Interviewer: The target is a YhcH/YjgK/YiaL family protein from unclassified Bdellovibrionales, with this sequence: MIYDLQKNWSVYFDSPLWKEIGRFVSSLSADVEEGEHEIGRSGVIGRVSSNQTRSRSGAKPEAHNQFIDIQIVLTGEEIILCQPREFCRTSDPYVSERDVEFFYPDAGIPGVELRLVPGAFAIFYPQDAHTPLLMPRNQAELVKKIVIKVPVGAAI

The starting nanobody is: QVQLVESGGGSVQAGGSLRLSCAASGSTSDILVYGWFRQAPGKEREGVAALLIDLDVRYYANSVKGRFTVSLDNAKNTVYLQMNSLKPEDTALYYCAAAEKESLLGLRPENYAYWGQGTQVTVSA

Predicted complex (target, then binder):
């Protein structure tokens, strides 16, 4: 799991693929069109959408096997909880068609709370169970975000 | 300075495929974005797909994701829209457009300086 400011992208990434993704990230603005963006030729896909933040109560952690998640807020804010996948107990077994497994929420599992704001980024690898779209304040708010999916096989 | 000519429209049954072509001529070396738009009778023109050349980004409206693919043949200065799994809702006049300025608002018609005359696509149930 990585959490940092977008201006620090080159601290973590030096490969041609990640530099290409970095150029795309640098071109993002709050008014980017919602929908699916194919980035380069390696199967990297960014989806821009607007969502309401949700209560932590009953929100399930999720993890992926085939893709690395890059999560970036364009407008608004959200909390994302991240816990080691190995410590989580599966509630919904992995489904390859959606590349997702769900886990029981458990505040007793050690982890981190990430506050995503414009200008920051977070990266979740397959070993990172994450619970996105949580309220930063005790009220549902609209957040515009992009989730960039990077195939694990292309991420070398 | 840029001329765009669409072709490849026609009639097809639902579930079928068509490939639209857009031949670009004139001062094409300054073009940074190509877009496909459509307008059904009684509806506003809507963005379908865009190709950002320098960023090497392609993006699609939610209504066509997974079914349509935009591509560019630089040698022929020709942009394609491959349309698969066509639905009656895809019936429209399809326009090719081009711009000299890159923008991630590529589904907004006001960002495009050059337009083709359009090619009709009709999808029957």
């Amino acid at each position: 799991m990585i959490y940092d400011l977008q201006k620090n992208w080159s601290v973590y990434f030096d490969s041609p693929l990640w530099k290409e993704i970095g150029r795309f990230v640098s071109s993002l603005s709050a008014d980017v069109e919602e929908g699916e963006h194919e980035i380069g030729r390696s199967g990297v896909i960014g989806r821009v959408s607007s969502n309401q933040t949700r209560s932590r109560s009953g929100a399930k952690p999720e993890a992926h096997n085939q893709f690395i998640d890059i999560q970036i807020v364009l407008t608004g804010e959200e909390i994302i909880l991240c816990q080691p996948r190995e410590f989580c107990r599966t509630s919904d077994p992995y489904v390859s068609e959606r590349d997702v497994e769900f886990f029981y929420p458990d505040a007793g599992i050690p982890g981190v709370e990430l506050r995503l704001v414009p200008g920051a980024f977070a990266i979740f690898y397959p070993q990172d169970a994450h619970t996105p779209l949580l309220m930063p304040r005790n009220q549902a708010e609209l957040v515009k975000k992009i989730v960039i999916k990077v195939p694990v096989g292309a991420a070398i | 300075q840029v001329q765009l000519v669409e072709s490849g429209g026609g009639s097809v049954q639902a579930g079928g495929s068509l490939r639209l072509s857009c031949a670009a001529s004139g001062s094409t070396s300054d073009i940074l974005v190509y877009g496909w738009f459509r307008q059904a009778p009684g509806k506003e023109r809507e963005g379908v797909a865009a190709l950002l050349i320098d960023l090497d980004v392609r993006y699609y409206a939610n209504s066509v994701k997974g079914r349509f693919t935009v591509s560019l043949d630089n040698a022929k200065n020709t942009v394609y829209l491959q349309m698969n799994s066509l639905k009656p809702e895809d019936t429209a006049l399809y326009y090719c457009a081009a711009a000299e300025k890159e923008s991630l608002l590529g589904l907004r018609p006001e960002n495009y300086a050059y337009w083709g005359q359009g090619t009709q696509v009709t999808v029957s149930a």

Designer: Every structure and every shift in binding here is computed rather than measured.

Interviewer: Numbering sequentially along each chain, what does p.Glu102Gln in the binder's CDR3 do?

Designer: It is predicted to stabilize the complex and becomes the running best. The starting design has no reliable placement, and Gln102 makes no lasting contact, so contacts don't explain the gain. Shedding a negative charge may help near this glutamate-rich site.

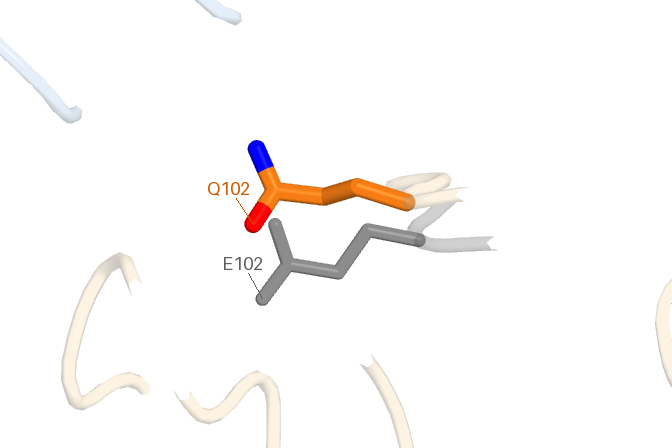
The site of p.Glu102Gln, old side chain gray and new orange, with no target residue (blue in other close-ups) near enough to draw. These views use one predicted model apiece and draw its polar contacts as dashes; only those that persist from model to model count as bonds in the text.

Interviewer: What about p.Asp56Trp in CDR2?

Designer: It is far superior by the score and is carried forward. Asp56 forms a salt bridge with target Arg41 but lies near the like-charged target Glu20. Tryptophan gives up both, keeps the backbone hydrogen bond and packing with target Gly40, and rests against Arg41. Elsewhere, binder Asp54 gains a salt bridge to target Arg23, and binder Leu55 meets target Phe24. Less repulsion and broader contact probably both contribute.

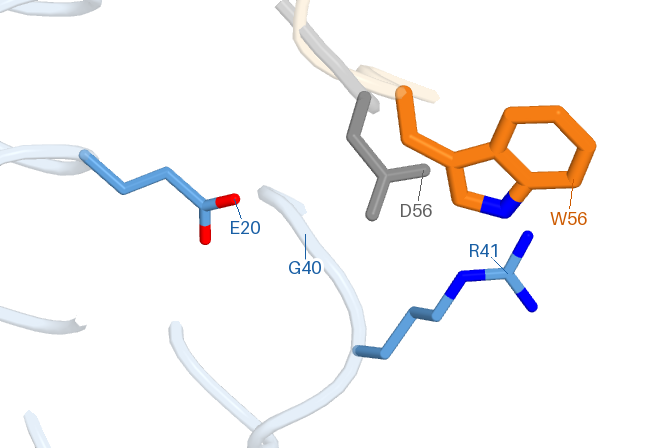
The mutation p.Asp56Trp beside target Glu20, Gly40 and Arg41.

Interviewer: And p.Arg58Ser, in the same loop?

Designer: That variant is much less likely to bind, by the model. Arg58 pairs backbones with target Glu38, lies against it, forms a salt bridge with it and hydrogen-bonds to the backbone of target Gly40. With serine, no dependable binding arrangement emerges, suggesting that arginine's reach and charge anchor the loop.

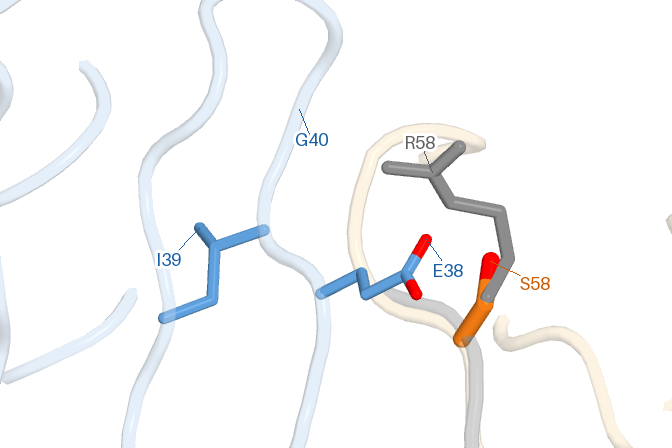
The p.Arg58Ser variant laid onto the earlier pose, with target Glu38, Ile39 and Gly40.

Interviewer: How does p.Trp56Asp + p.Leu107Val fare?

Designer: The pair is superior by the score and becomes the running best. Asp56 recovers its salt bridge to target Arg41, along with its closeness to target Glu20. In CDR3, Val107 grazes target Glu33, where leucine has no steady contact. Binder framework residue Tyr60 gains a backbone hydrogen bond to target Glu36, though the bridge to target Arg23 goes.

This design differs from the earlier p.Glu102Gln design only by Val107, so valine accounts for the gain over that one. Perhaps its smaller side chain lets the binder settle better.

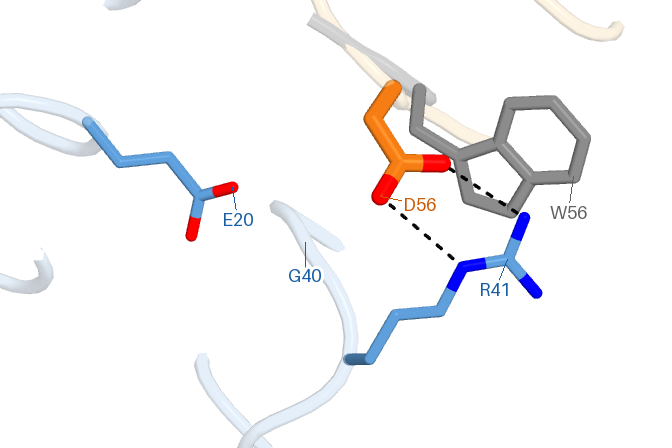
The reversion p.Trp56Asp among target Glu20, Gly40 and Arg41.

Interviewer: What happens with p.Tyr59Arg in CDR2?

Designer: It is predicted to destabilize the complex severely. Tyr59 lies against target Glu33, Gly35 and His37 and hydrogen-bonds to the backbone of target Glu34. Arginine might seem suited to those acidic neighbours, yet the model can no longer place the binder reliably. The ring's shape probably matters more than charge.

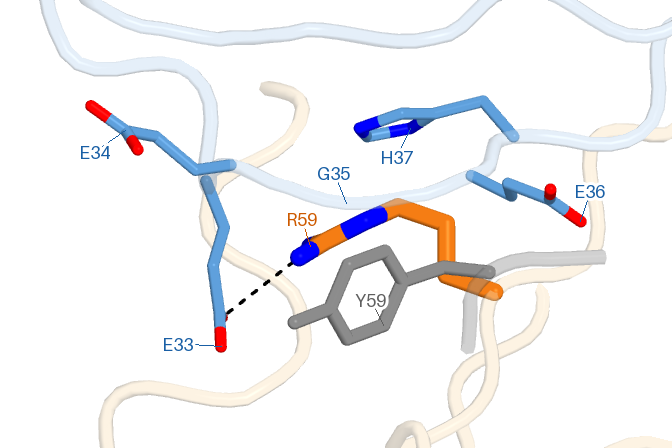
The mutation p.Tyr59Arg alongside target Glu33 through His37.

Interviewer: What comes of p.Asp56Gly + p.Arg108Lys?

Designer: By the score, it is far inferior. Gly56 keeps only the backbone hydrogen bond to target Gly40. In CDR3, Arg108's salt bridge with target Glu33 gives way to a lysine that merely brushes target Asp31 and Glu33. Both loops lose a charge pairing, and this variant alone cannot apportion the damage.

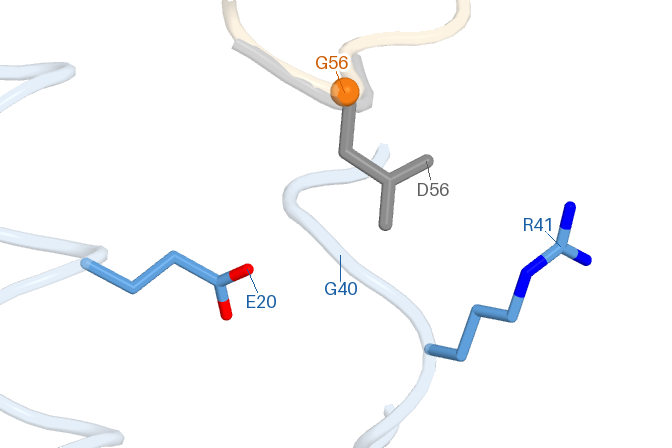
The mutation p.Asp56Gly with target Glu20, Gly40 and Arg41.

Interviewer: And p.Tyr59Lys?

Designer: The model makes binding much less likely and finds no convincing pose. Like arginine, lysine offers a flexible, positively charged chain, which presumably cannot replace tyrosine's flat ring against target Gly35 and His37.

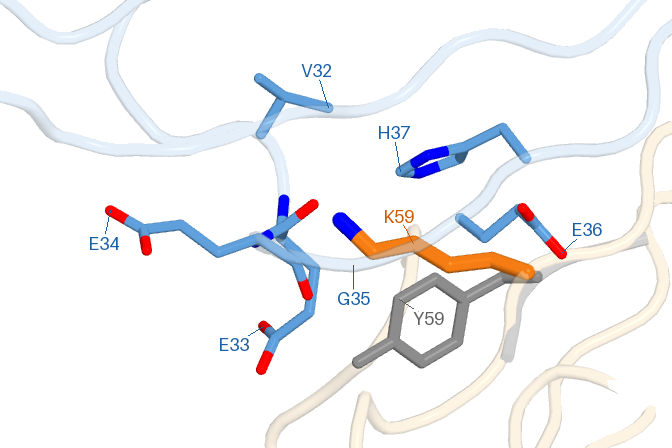
The p.Tyr59Lys variant overlaid on the earlier pose, near target Val32 through His37.

Interviewer: What does p.Leu55Tyr do in CDR2?

Designer: It is predicted to destabilize the complex greatly. Leu55 leans on Arg23 in a target helix, and with tyrosine the binder's position becomes uncertain. The larger ring may not fit there.

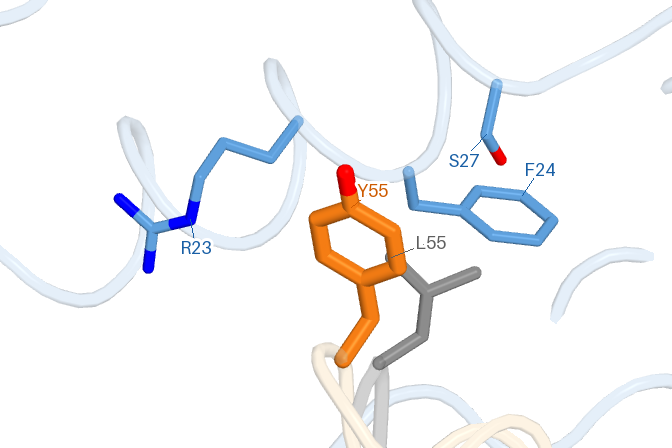
The mutation p.Leu55Tyr facing target Arg23, Phe24 and Ser27.

Interviewer: How about p.Asp56Ser + p.Leu105Val?

Designer: It is about level by the score, so the running best stands. Ser56 retains the backbone bond to target Gly40, losing the packing and the salt bridge to target Arg41 but also the repulsion from target Glu20. In CDR3, Leu105's contact with target Asp31 becomes valine's light touch on target Val32 and Glu33. The effects may offset each other, but the salt bridge appears dispensable in this combination.

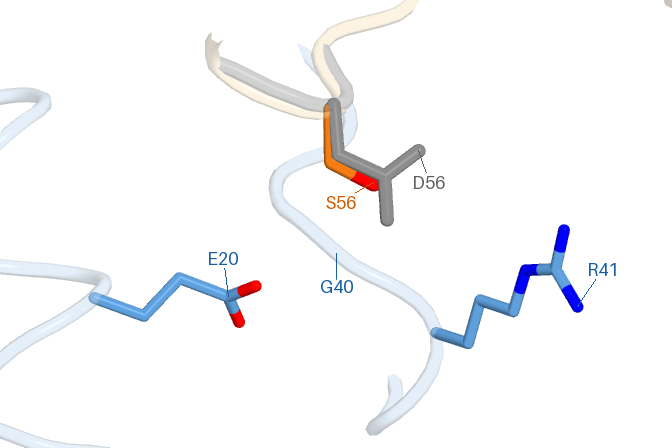
The mutation p.Asp56Ser near target Glu20, Gly40 and Arg41.

Interviewer: What is the outcome for p.Tyr59Leu?

Designer: This variant is far inferior by the score. Leucine still reaches target Glu33 and His37, but loses the contact with target Gly35 and the hydrogen bond to target Glu34's backbone. Hydrophobic bulk alone seems insufficient.

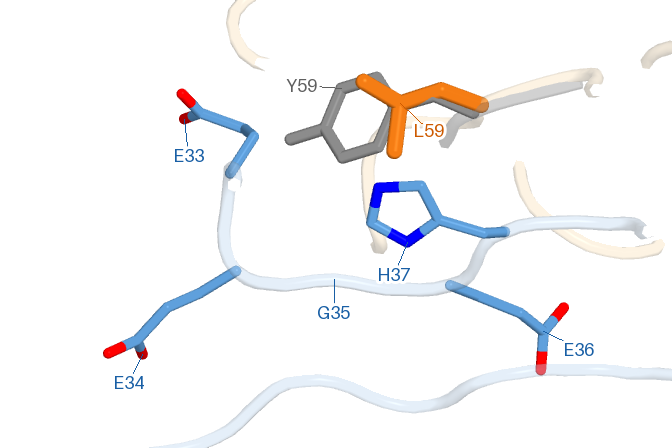
The mutation p.Tyr59Leu beside target Glu33 through His37.

Interviewer: And p.Tyr59Asp?

Designer: Binding is much less likely, by the model, and no trustworthy pose remains. Aspartate removes the ring and would bring a negative charge close to target Glu33 and Glu34, plausibly adding repulsion to the lost packing.

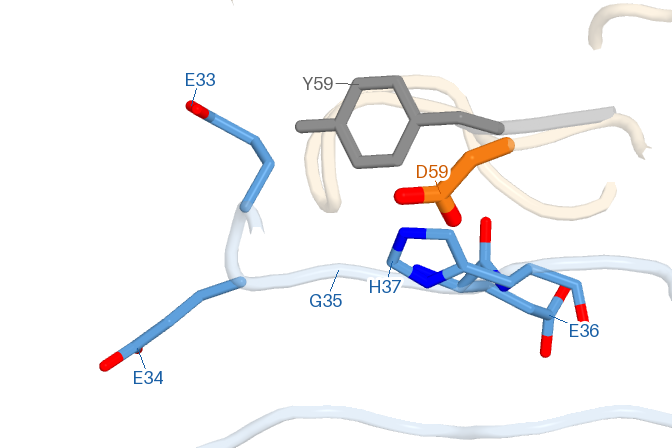
The p.Tyr59Asp variant superimposed on the earlier pose, with target Glu33 through His37.

Interviewer: What does p.Gly106Thr in CDR3 bring?

Designer: It is predicted to stabilize the complex greatly and becomes the running best. Threonine, like glycine, only skims target Glu33, so its own contacts don't explain the gain. Nearby, binder Arg108 adds a hydrogen bond to the backbone of target Asp31, while binder Tyr59 loses its packing against Glu33. One possibility is that threonine, being less flexible than glycine, holds the loop in a useful shape.

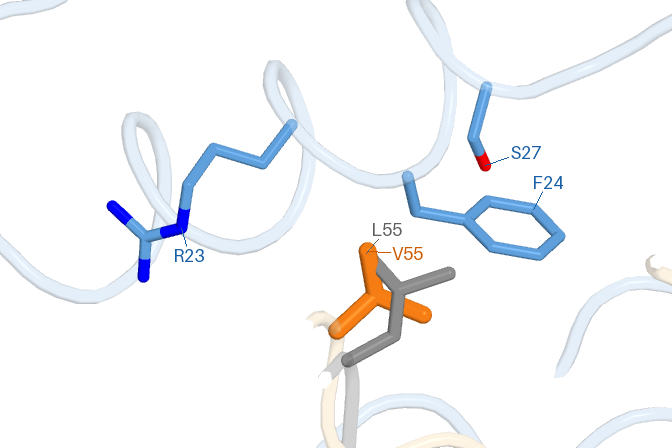
The mutation p.Leu55Val facing target Arg23, Phe24 and Ser27.

Interviewer: And p.Leu55Val, which comes just before p.Gly106Thr and is made on the design still carrying Gly106?

Designer: Against that running best, it is far inferior by the score and is not kept. Leucine's packing against target Arg23 shrinks to faint contact with Arg23 and target Ser27, and a new salt bridge from binder Lys65 to target Glu36 does not compensate. Valine is probably too short, where tyrosine may be too large. The design carried forward is the one with Leu55 and Thr106.

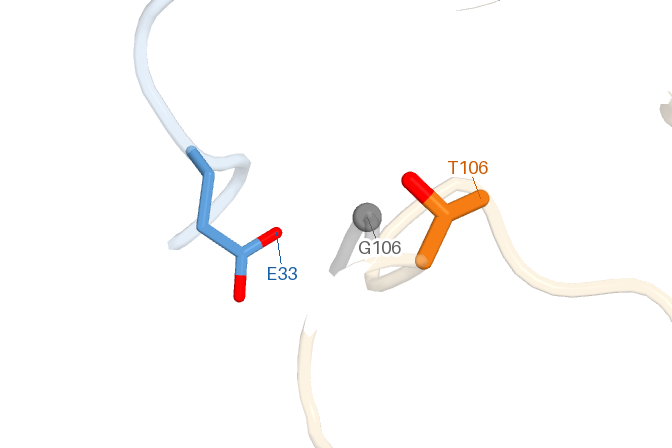
The mutation p.Gly106Thr next to target Glu33.

Interviewer: From there, how does p.Asp56Val + p.Thr106Tyr fare?

Designer: It is much less likely to bind, by the model. Val56 keeps the backbone bond and lies against target Gly40 and Arg41, without a salt bridge. Tyr106 gains packing with target Glu33 and His37 and a hydrogen bond to the latter. However, binder Val57 loses its packing with His37, and binder Arg58 with target Glu38 and Arg41. The new contacts may come at CDR2's expense, though neither mutation is isolated.

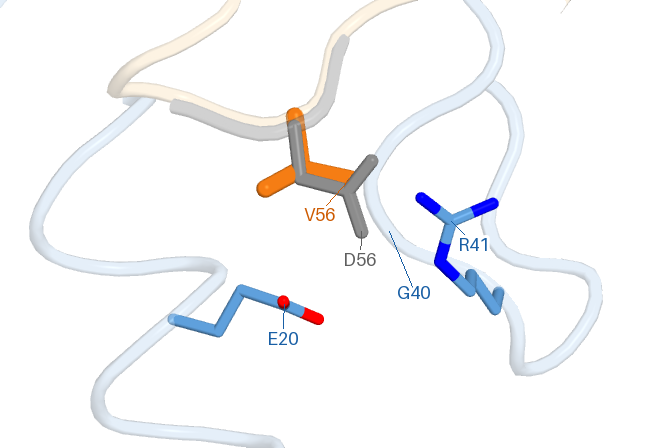
The mutation p.Asp56Val among target Glu20, Gly40 and Arg41.

Interviewer: What about p.Asp56Gly alone?

Designer: It is predicted to destabilize the complex sharply. The backbone bond to target Gly40 survives, but the packing there and the salt bridge to target Arg41 vanish. Since the tryptophan and serine variants manage without that bridge, a likelier explanation is that having no side chain leaves the loop too loose.

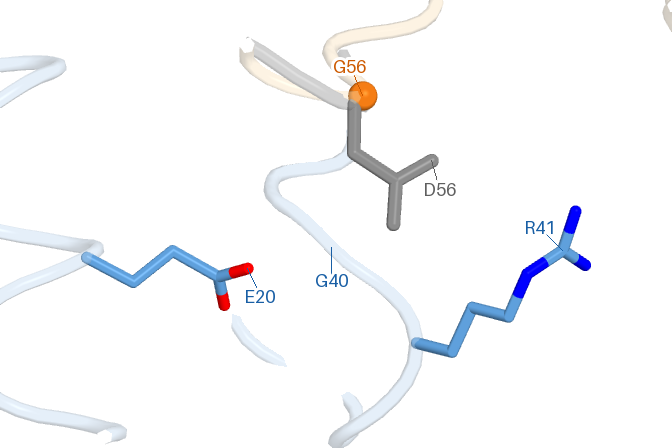
The single mutation p.Asp56Gly beside target Glu20, Gly40 and Arg41.

Interviewer: And p.Val57His in CDR2?

Designer: By the score, it is greatly inferior. Histidine preserves valine's contacts with target Phe24 and His37 and adds a hydrogen bond to His37. Yet binder Leu55 loses its packing with target Arg23, and binder Asp56 with target Gly40. The larger, more polar ring may displace its neighbours.

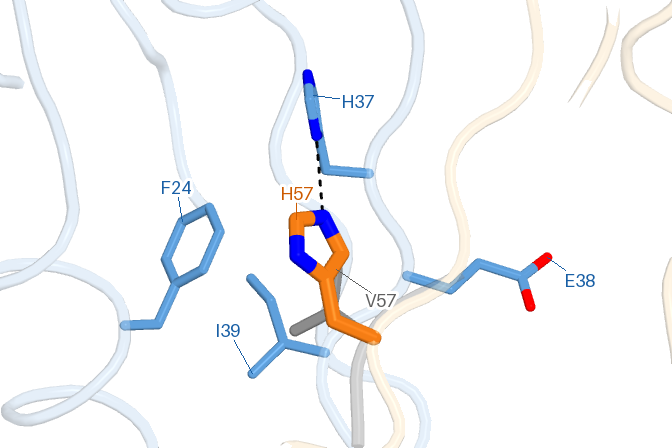
The mutation p.Val57His with target Phe24, His37, Glu38 and Ile39.

Interviewer: What does p.Tyr59Leu do with Thr106 present?

Designer: The model again makes binding much less likely, this time without a reliable pose. Tyrosine's hydrogen bond to target Glu34's backbone and its fit against target Gly35 and His37 appear to matter in both backgrounds.

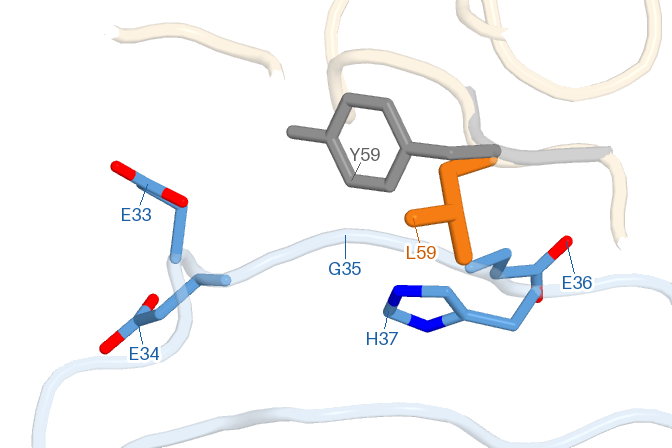
The p.Tyr59Leu variant laid onto the earlier pose, along target Glu33 through His37.

Interviewer: Which design is best overall?

Designer: The one carrying p.Glu102Gln + p.Gly106Thr + p.Leu107Val. It is far superior to the start by the score, with a confidently predicted interface. Its sequence is: QVQLVESGGGSVQAGGSLRLSCAASGSTSDILVYGWFRQAPGKEREGVAALLIDLDVRYYANSVKGRFTVSLDNAKNTVYLQMNSLKPEDTALYYCAAAEKQSLLTVRPENYAYWGQGTQVTVSA

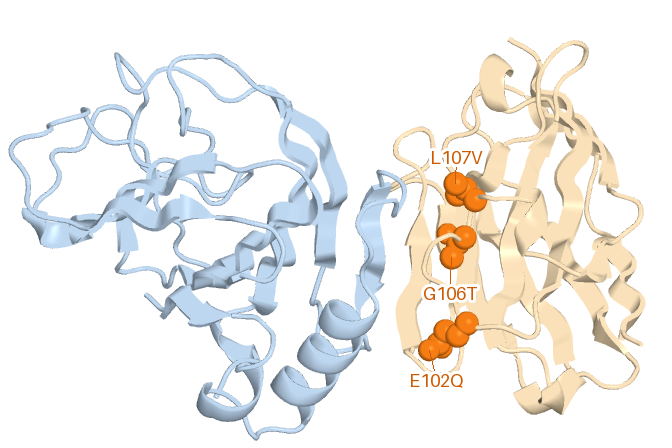
The whole final complex, target pale blue and binder pale orange, with side chains that differ from the start as orange spheres.

Interviewer: What does this target want from a binder?

Designer: The predictions favor backbone pairing along the target's Glu36 to Gly40 stretch, supplied by binder Asp56, Arg58 and Tyr60. Around that, they favor leucine at binder position 55 against target Arg23, compact valine at 57 against target Phe24 and His37, arginine at 58 for target Glu38, and tyrosine at 59 for both packing and hydrogen bonding. Position 56 accepts aspartate, tryptophan or, in one combination, serine.

In CDR3, binder Leu104 covers target Phe24, Ser27 and Leu28, binder Leu105 meets target Asp31 and Val32, and binder Arg108 pairs with target Glu33. The retained gains come from modest changes around these: neutral glutamine at 102, threonine at 106 and valine at 107.

The predictions argue against glycine at 56 or 106, tyrosine or valine at 55, histidine at 57, serine at 58, and charged or aliphatic replacements at 59. They favor preserving CDR2's fit over adding a contact that disturbs it.